A methionine on a helix of odorant-binding protein 56e, from mosquitoes (Culicidae), lies beneath aromatic side chains of the starting design, a helical minibinder of 71 residues. A prediction model produced every structure and binding outcome described here, and none was measured.

Target sequence: MSVRAFLPLAMLALLQKTTMEQLQKTGEIMRTVCLGKSRASLDQVEALSRREEQLPEGKEIMCYANCVLEMMQAMRKGKVIVDSAIKQIDMMLPEDIAEPTVKAFNMCRNSADGIKNNCEAAYAFLKCNRDNNPKFFFA

Starting design: DEEERMYLFQLLMKATAFMVDNGASEKDIKRFEKIFEKYADFMDGEGPDIAEDVLEVVEDVLEEEAKKAEQ

A model of the two together, with the target as the first chain:
């Protein structure tokens, strides 16, 4: 019952793409949650966002990346969920970020194949996307 | 259901953006942080029936914020 009443209001909000300010604020919430779950350090997380730096190493930062990617519906149980993630990117991100992000997701759809550890699989996908997206952004 | 999970995440993202744009209190932001935390726990290893509980909480929060914004 409440789901049906909520959907019309949500549909109106979903007609608008997210601004960069809104994206940044939502990313801060995801960061807060995934830092708490992963025991990664803030220094490691900030290094993910800086493309010129080497990716930090360690199971904690890999599981942070998995936490964020799972929340975004890009990964689940070590598998890349390309089609649904692309749909979300197209609906939510500004076009100048969405286009290169969709391209990178497609290029990287097999980057986690054969990796058993979920956190390692997510990190491989992240690395591939960072290497192939000139507009790379991560929480 | 995977489509339902994607829809739920989209709702969370848009509801968070709406809340921020309309001057949400720190209390409201922390409430959304807890909702995101439950969602992350669900994605880590629990079954799909937790998604319905999260959806109901998100709807309640968004309905309250929509009522506030119109009053």
């Amino acid at each position: 019952m409440s789901v049906r009443a909520f959907l019309p209001l949500a549909m109106l909000a979903l007609l608008q793409k997210t601004t960069m300010e809104q994206l940044q604020k939502t990313g801060e919430i995801m960061r807060t949650v995934c830092l708490g779950k992963s025991r990664a350090s803030l220094d490691q997380v900030e290094a993910l966002s800086r493309r010129e730096e080497q990716l930090p190493e360690g199971k904690e930062i890999m599981c942070y990346a998995n936490c964020v990617l799972e929340m975004m519906q890009a990964m689940r149980k070590g598998k890349v969920i390309v089609d649904s993630a692309i749909k979300q990117i197209d609906m939510m991100l500004p076009e100048d970020i969405a286009e290169p992000t969709v391209k990178a997701f497609n290029m990287c759809r097999n980057s986690a194949d054969g990796i058993k550890n979920n956190c390692e699989a997510a990190y491989a996908f992240l690395k591939c996307n960072r290497d192939n997206n000139p507009k790379f952004f991560f929480a | 259901d995977e489509e339902e999970r994607m829809y739920l995440f989209q709702l969370l993202m848009k509801a968070t953006a709406f809340m921020v744009d309309n001057g949400a209190s720190e209390k409201d932001i922390k409430r959304f942080e807890k909702i995101f935390e439950k969602y992350a726990d669900f994605m880590d290893g629990e079954g799909p029936d937790i998604a319905e509980d999260v959806l109901e909480v998100v709807e309640d929060v968004l309905e309250e914020e929509a009522k506030k914004a119109e009053q």

That methionine is target M71, and it meets binder F9, F36 and Y39. The first two binder helices form most of the interface. Each round edits the best design so far, called the parent, and edits always refer to binder residues.

In round 1, E4Y with Q10R gives a variant predicted to associate far more readily than the starting design. Binder Q10 rests against target Q88 and M92. The longer arginine keeps both, hydrogen-bonds to Q88 and reaches target M91, plausibly because its aliphatic stem suits methionines while its tip donates hydrogen bonds. Position 4 makes no lasting contact before or after. The binder also repositions, so the gain cannot be assigned to R10 alone. Both edits carry forward.

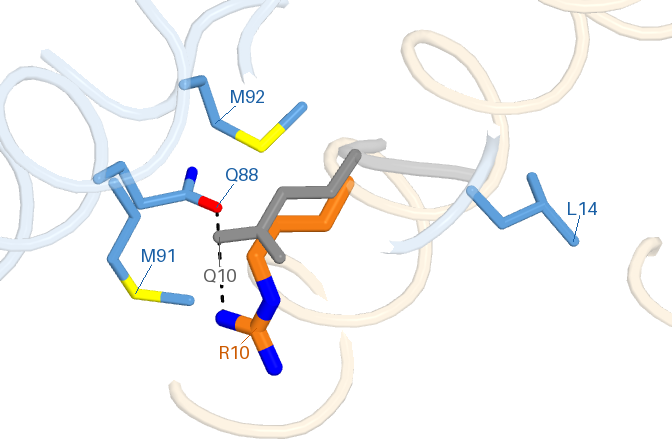
Q10R beside target L14, Q88, M91 and M92, with the old side chain gray, the new one orange and target residues blue. In every panel, a dashed line is a polar contact in that particular model; some don't hold up in repeat predictions, and the text doesn't count them.

Round 2 pairs M6H with E65M, which impairs predicted binding. On helix 1, M6 lies across target Q73, S84 and Q88. Histidine gains a hydrogen bond to Q88 but loses Q73, and the binder moves. A flexible methionine may follow this surface better than a ring. Position 65, on helix 3, stays off the target, and the parent stands.

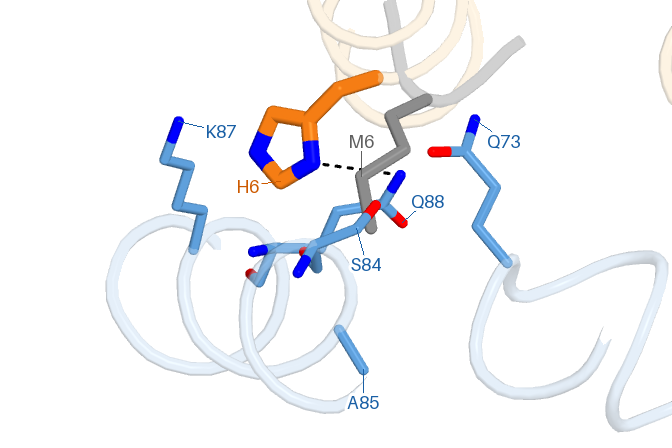
M6H with target Q73, S84, A85, K87 and Q88.

Upon K14Q and A51I in round 3, the complex is predicted to form more readily. Binder K14 hydrogen-bonds to the backbone of target Q16 and touches target M92. Glutamine instead bonds to the backbone of target L12 and L14. A neutral amide may suit this largely nonpolar stretch better than a charge. I51 makes no lasting target contact, though it could act within the binder. The variant becomes the parent.

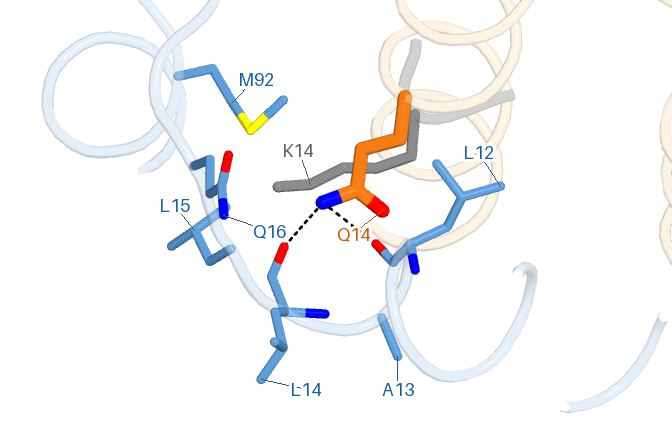
K14Q with target residues L12 to Q16 and M92.

In round 4, M13I with E33L makes for a worse predicted binder. Position 13 touches target M92 with either side chain, while position 33, on helix 2, keeps target T32 but loses target I29. Binder R10 also loses its hydrogen bond to target Q88. A branched isoleucine may fit less easily than methionine, but either edit could be responsible. Neither is kept.

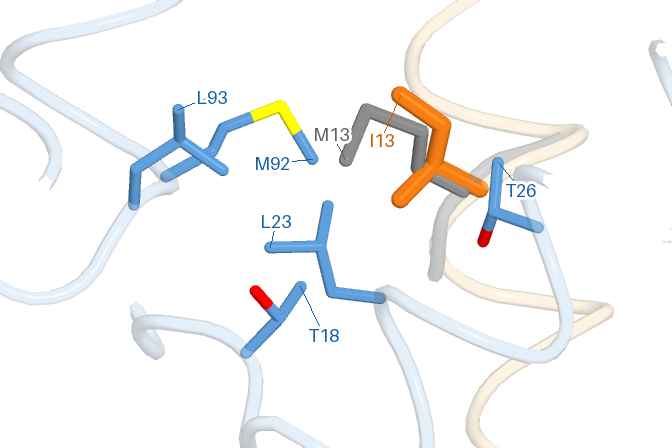
M13I with target T18, L23, T26, M92 and L93.

The round 5 variant, E33R with D44G, is predicted to associate far less readily than the parent. In the parent, binder E33 lies against target I29 and T32, and binder D44 forms a salt bridge with target R76. The variant cannot be placed reliably, so its contacts are unknown. Removing acids near target K37 and R76 may be unfavorable, and glycine may loosen helix 2. The parent is unchanged.

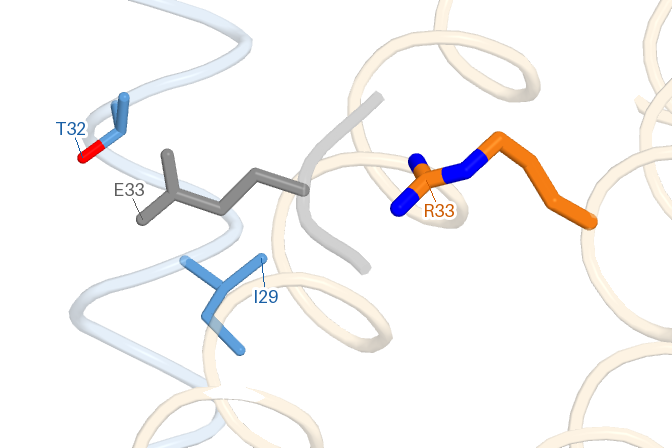
E33R near target I29 and T32, with the variant laid onto the earlier design's pose.

Round 6 combines R10Y and E59H, and predicted binding suffers greatly. Tyrosine keeps target M91 and M92 and adds target L15, but the hydrogen bond to target Q88 disappears. Extra nonpolar contact seems not to replace what arginine offers. Position 59 loses only a marginal contact with target A5. Both edits are dropped.

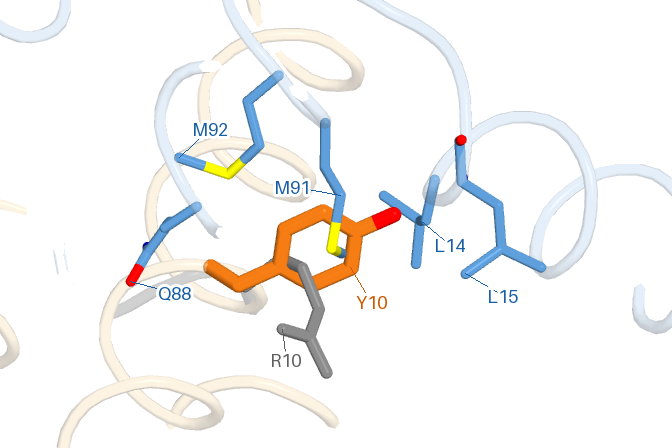
R10Y with target L14, L15, Q88, M91 and M92.

With R10T and Y39W in round 7, the modelled complex forms less readily. The short threonine retains only target M92. Tryptophan preserves the contact and backbone hydrogen bond that binder Y39 makes with target M71, but lacking the hydroxyl, it loses the bond to target Q73. The binder shifts, and either lost bond could contribute. The parent stays.

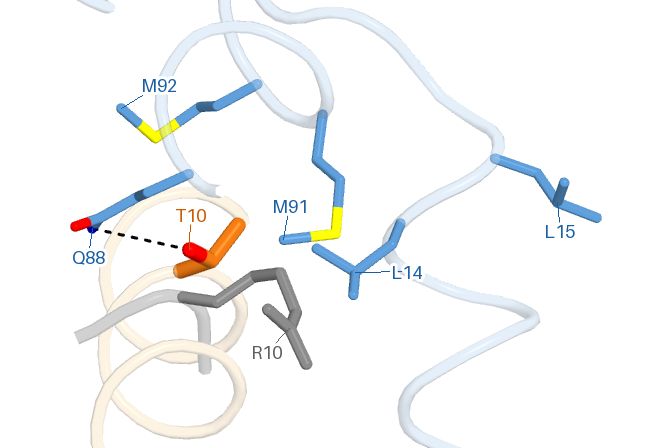
R10T with target L14, L15, Q88, M91 and M92.

In round 8, M43L with L55F makes for a better predicted binder. Position 43, on helix 2, exchanges contact with target E70 for a backbone hydrogen bond to target R76. On helix 3, the larger F55 meets target L12 where leucine met target L9. Binder Y39 loses its bond to target Q73, and binder D44 leaves R76 for the like-charged E70, so the contacts do not readily explain the gain. Both edits carry forward.

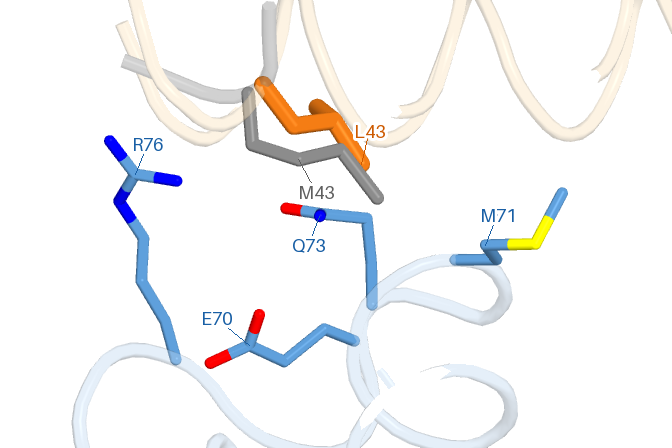
M43L with target E70, M71, Q73 and R76.

Round 9 introduces F9V with Y39W, and this variant is predicted to associate far less readily. Binder F9 sits among target M30, M71 and M72, whose pliable, sulfur-containing side chains suit an aromatic ring. Valine keeps M72 and touches target Q73, but appears too small to reach M30 and M71. W39 still touches M71, now without the backbone hydrogen bond. Neither edit is retained.

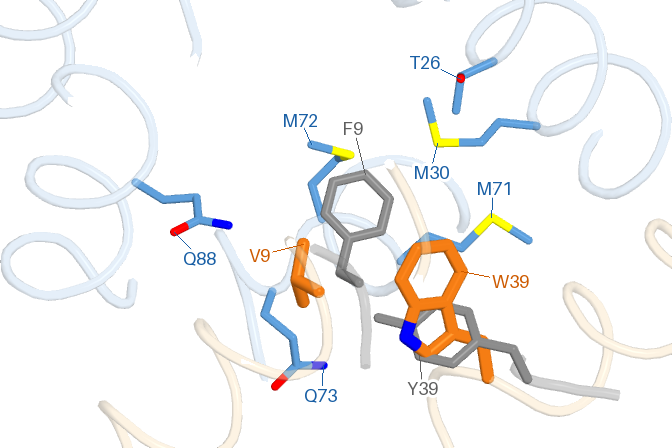
F9V and Y39W with target T26, M30, M71, M72, Q73 and Q88.

Round 10 pairs E2Y with T16A, which severely impairs predicted binding. At the start of helix 1, tyrosine trades the glutamate's hydrogen bond to target S84 for one to the backbone of target Q73, and keeps target I81. Binder T16 rests against target K25 and T26, whereas alanine only grazes target T26 and I29. The smaller side chain may leave a gap, though its effect is not isolated. The parent stands.

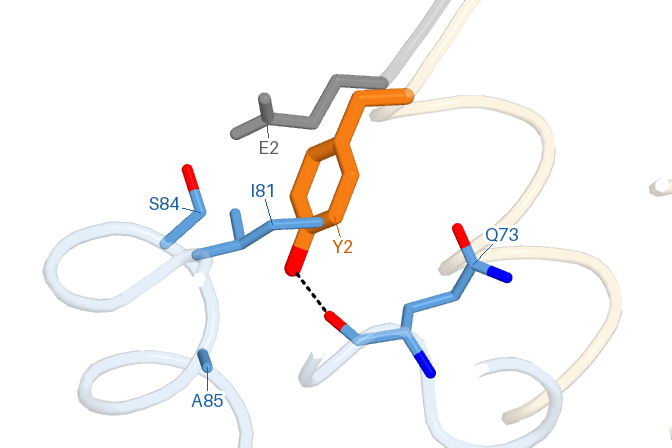
E2Y with target Q73, I81, S84 and A85.

Upon F9H and E37F in round 11, the complex is predicted to form far less readily. Histidine holds none of the methionine contacts of F9, and position 37 loses target V33. The binder moves, and its R10 no longer bonds to target Q88. Taken with F9V, this suggests that position 9 needs both bulk and nonpolar character. The edits are discarded.

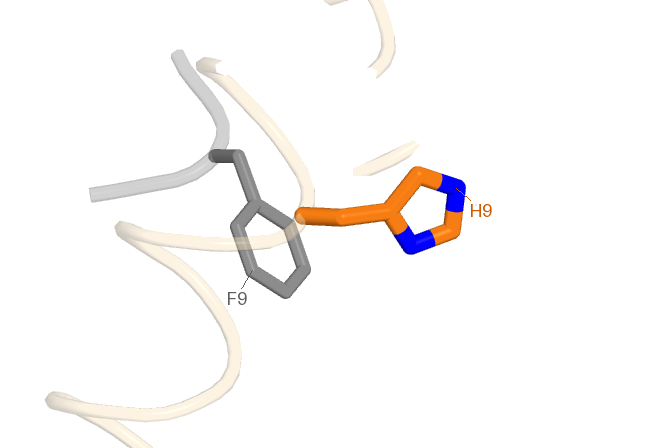
F9H, with the old binder laid onto the new pose and no target residue close enough to be drawn.

In round 12, L11I with Q14V makes for a worse predicted binder. Position 11 loses target L12. In the current parent, binder Q14 bonds to the backbone of target Q16 and touches target M92. Valine has no side-chain donor and meets only target A13. The binder shifts and gives up hydrogen bonds to target S84 and Q88. The parent remains.

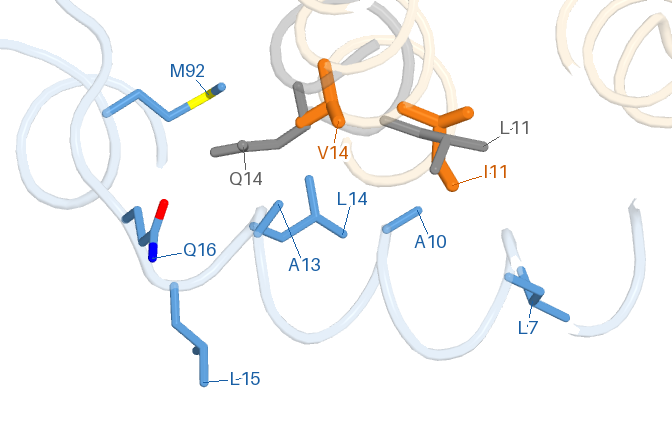
Q14V and L11I with target L7, A10, A13, L14, L15, Q16 and M92.

The round 13 variant, Q14H with E63Y, is expected to associate less readily than the parent. Histidine keeps the bond to target Q16 and the contact with target M92, and adds target L14, so its contacts do not explain the decline. On helix 3, position 63 trades target R4 for a faint contact with target V3, and losing an acid beside arginine may matter. Neither edit is adopted.

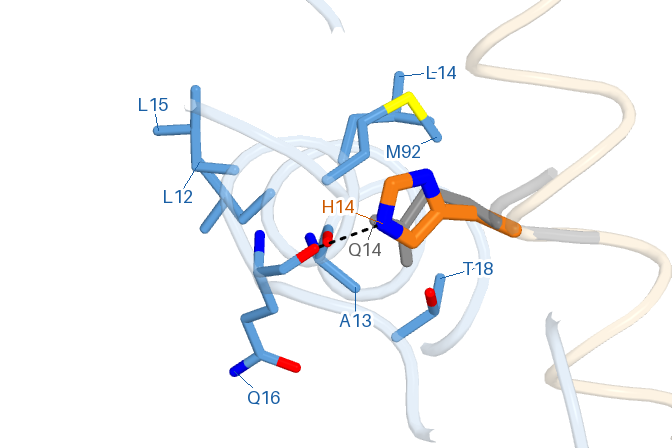
Q14H with target residues L12 to Q16, T18 and M92.

Round 14 combines D44N and A66G, which leaves predicted binding about the same. Asparagine removes the like charge beside target E70 and makes only slight contact with it, while position 66 remains off the target. That repulsion therefore seems to cost little. The parent is kept.

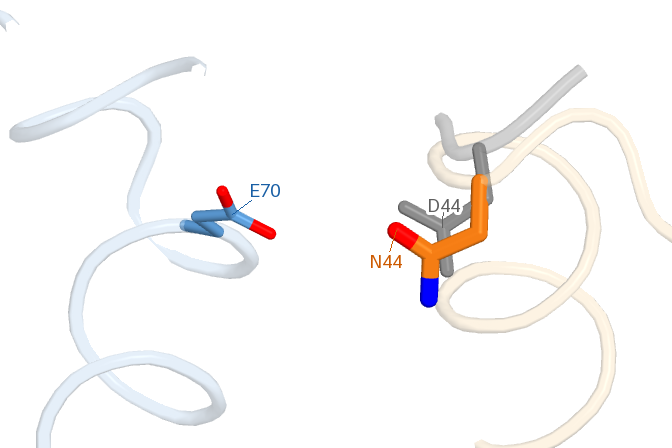
D44N beside target E70.

With Q14F and V58A in round 15, the modelled complex forms far less readily. Phenylalanine cannot donate the hydrogen bond to target Q16, loses target M92 and only brushes target A13. Position 58 has no lasting target contact in either form, but alanine could weaken the binder's own packing. Both edits are dropped.

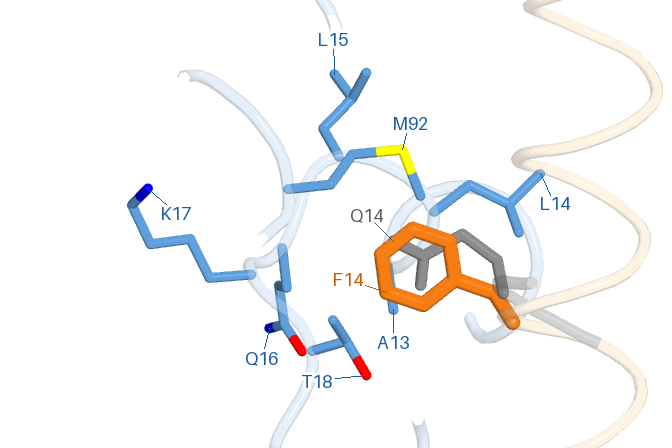
Q14F with target residues A13 to T18 and M92.

In round 16, L11K with T16V makes for a better predicted binder. Valine resembles threonine in shape, with a methyl in place of the hydroxyl. It keeps target K25 and T26 and adds target I29, while binder M19 gains contact with K25. K11 gives up the leucine's contact with target L12. Closer nonpolar packing at position 16 is a plausible cause, though not an isolated one. Both edits are kept.

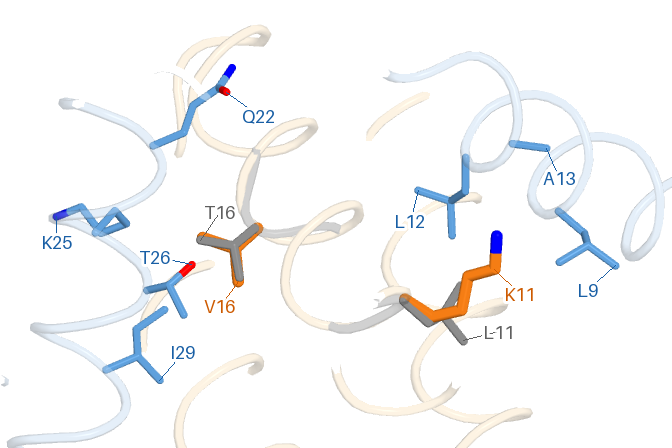
T16V and L11K with target L9, L12, A13, Q22, K25, T26 and I29.

This variant is the best overall, with a confidently modelled interface and far better predicted binding than the start. It carries E4Y, Q10R, L11K, K14Q, T16V, M43L, A51I and L55F.

Final design: DEEYRMYLFRKLMQAVAFMVDNGASEKDIKRFEKIFEKYADFLDGEGPDIIEDVFEVVEDVLEEEAKKAEQ

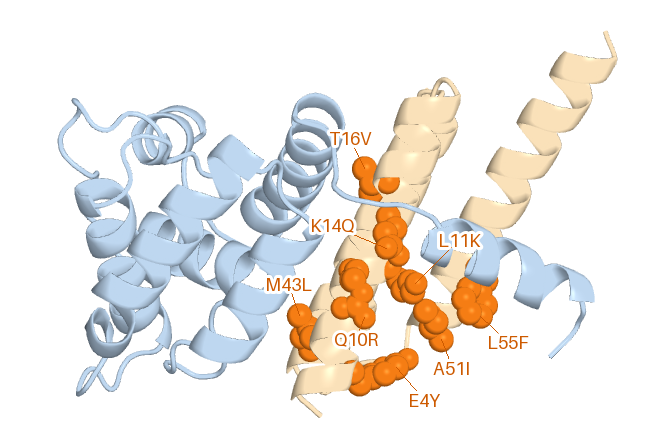
The whole final complex, with the target pale blue, the binder pale orange and side chains that differ from the start as orange spheres.

For this target, the predictions favor a nonpolar core with hydrogen bonds around it, although paired edits make each assignment an inference. Binder F9 and F36 supply large, nonpolar rings for target M30 and M71, and Y39 bonds to the M71 backbone. Position 10 favors arginine, which spans target M91 and M92 and bonds to target Q88. Flexible methionines suit positions 6 and 13, and valine at 16 fits against target K25, T26 and I29. At the edges, binder E2 bonds to target S84, and binder D41 pairs with target K37. Glutamine is the favored residue at 14, although it has no lasting contact in the final model.

The predictions disfavor a small or polar residue at 9, tyrosine or threonine at 10, valine or a ring at 14, alanine at 16, tryptophan at 39, and arginine at 33 combined with glycine at 44. An added contact or hydrogen bond does not by itself signal stronger predicted binding.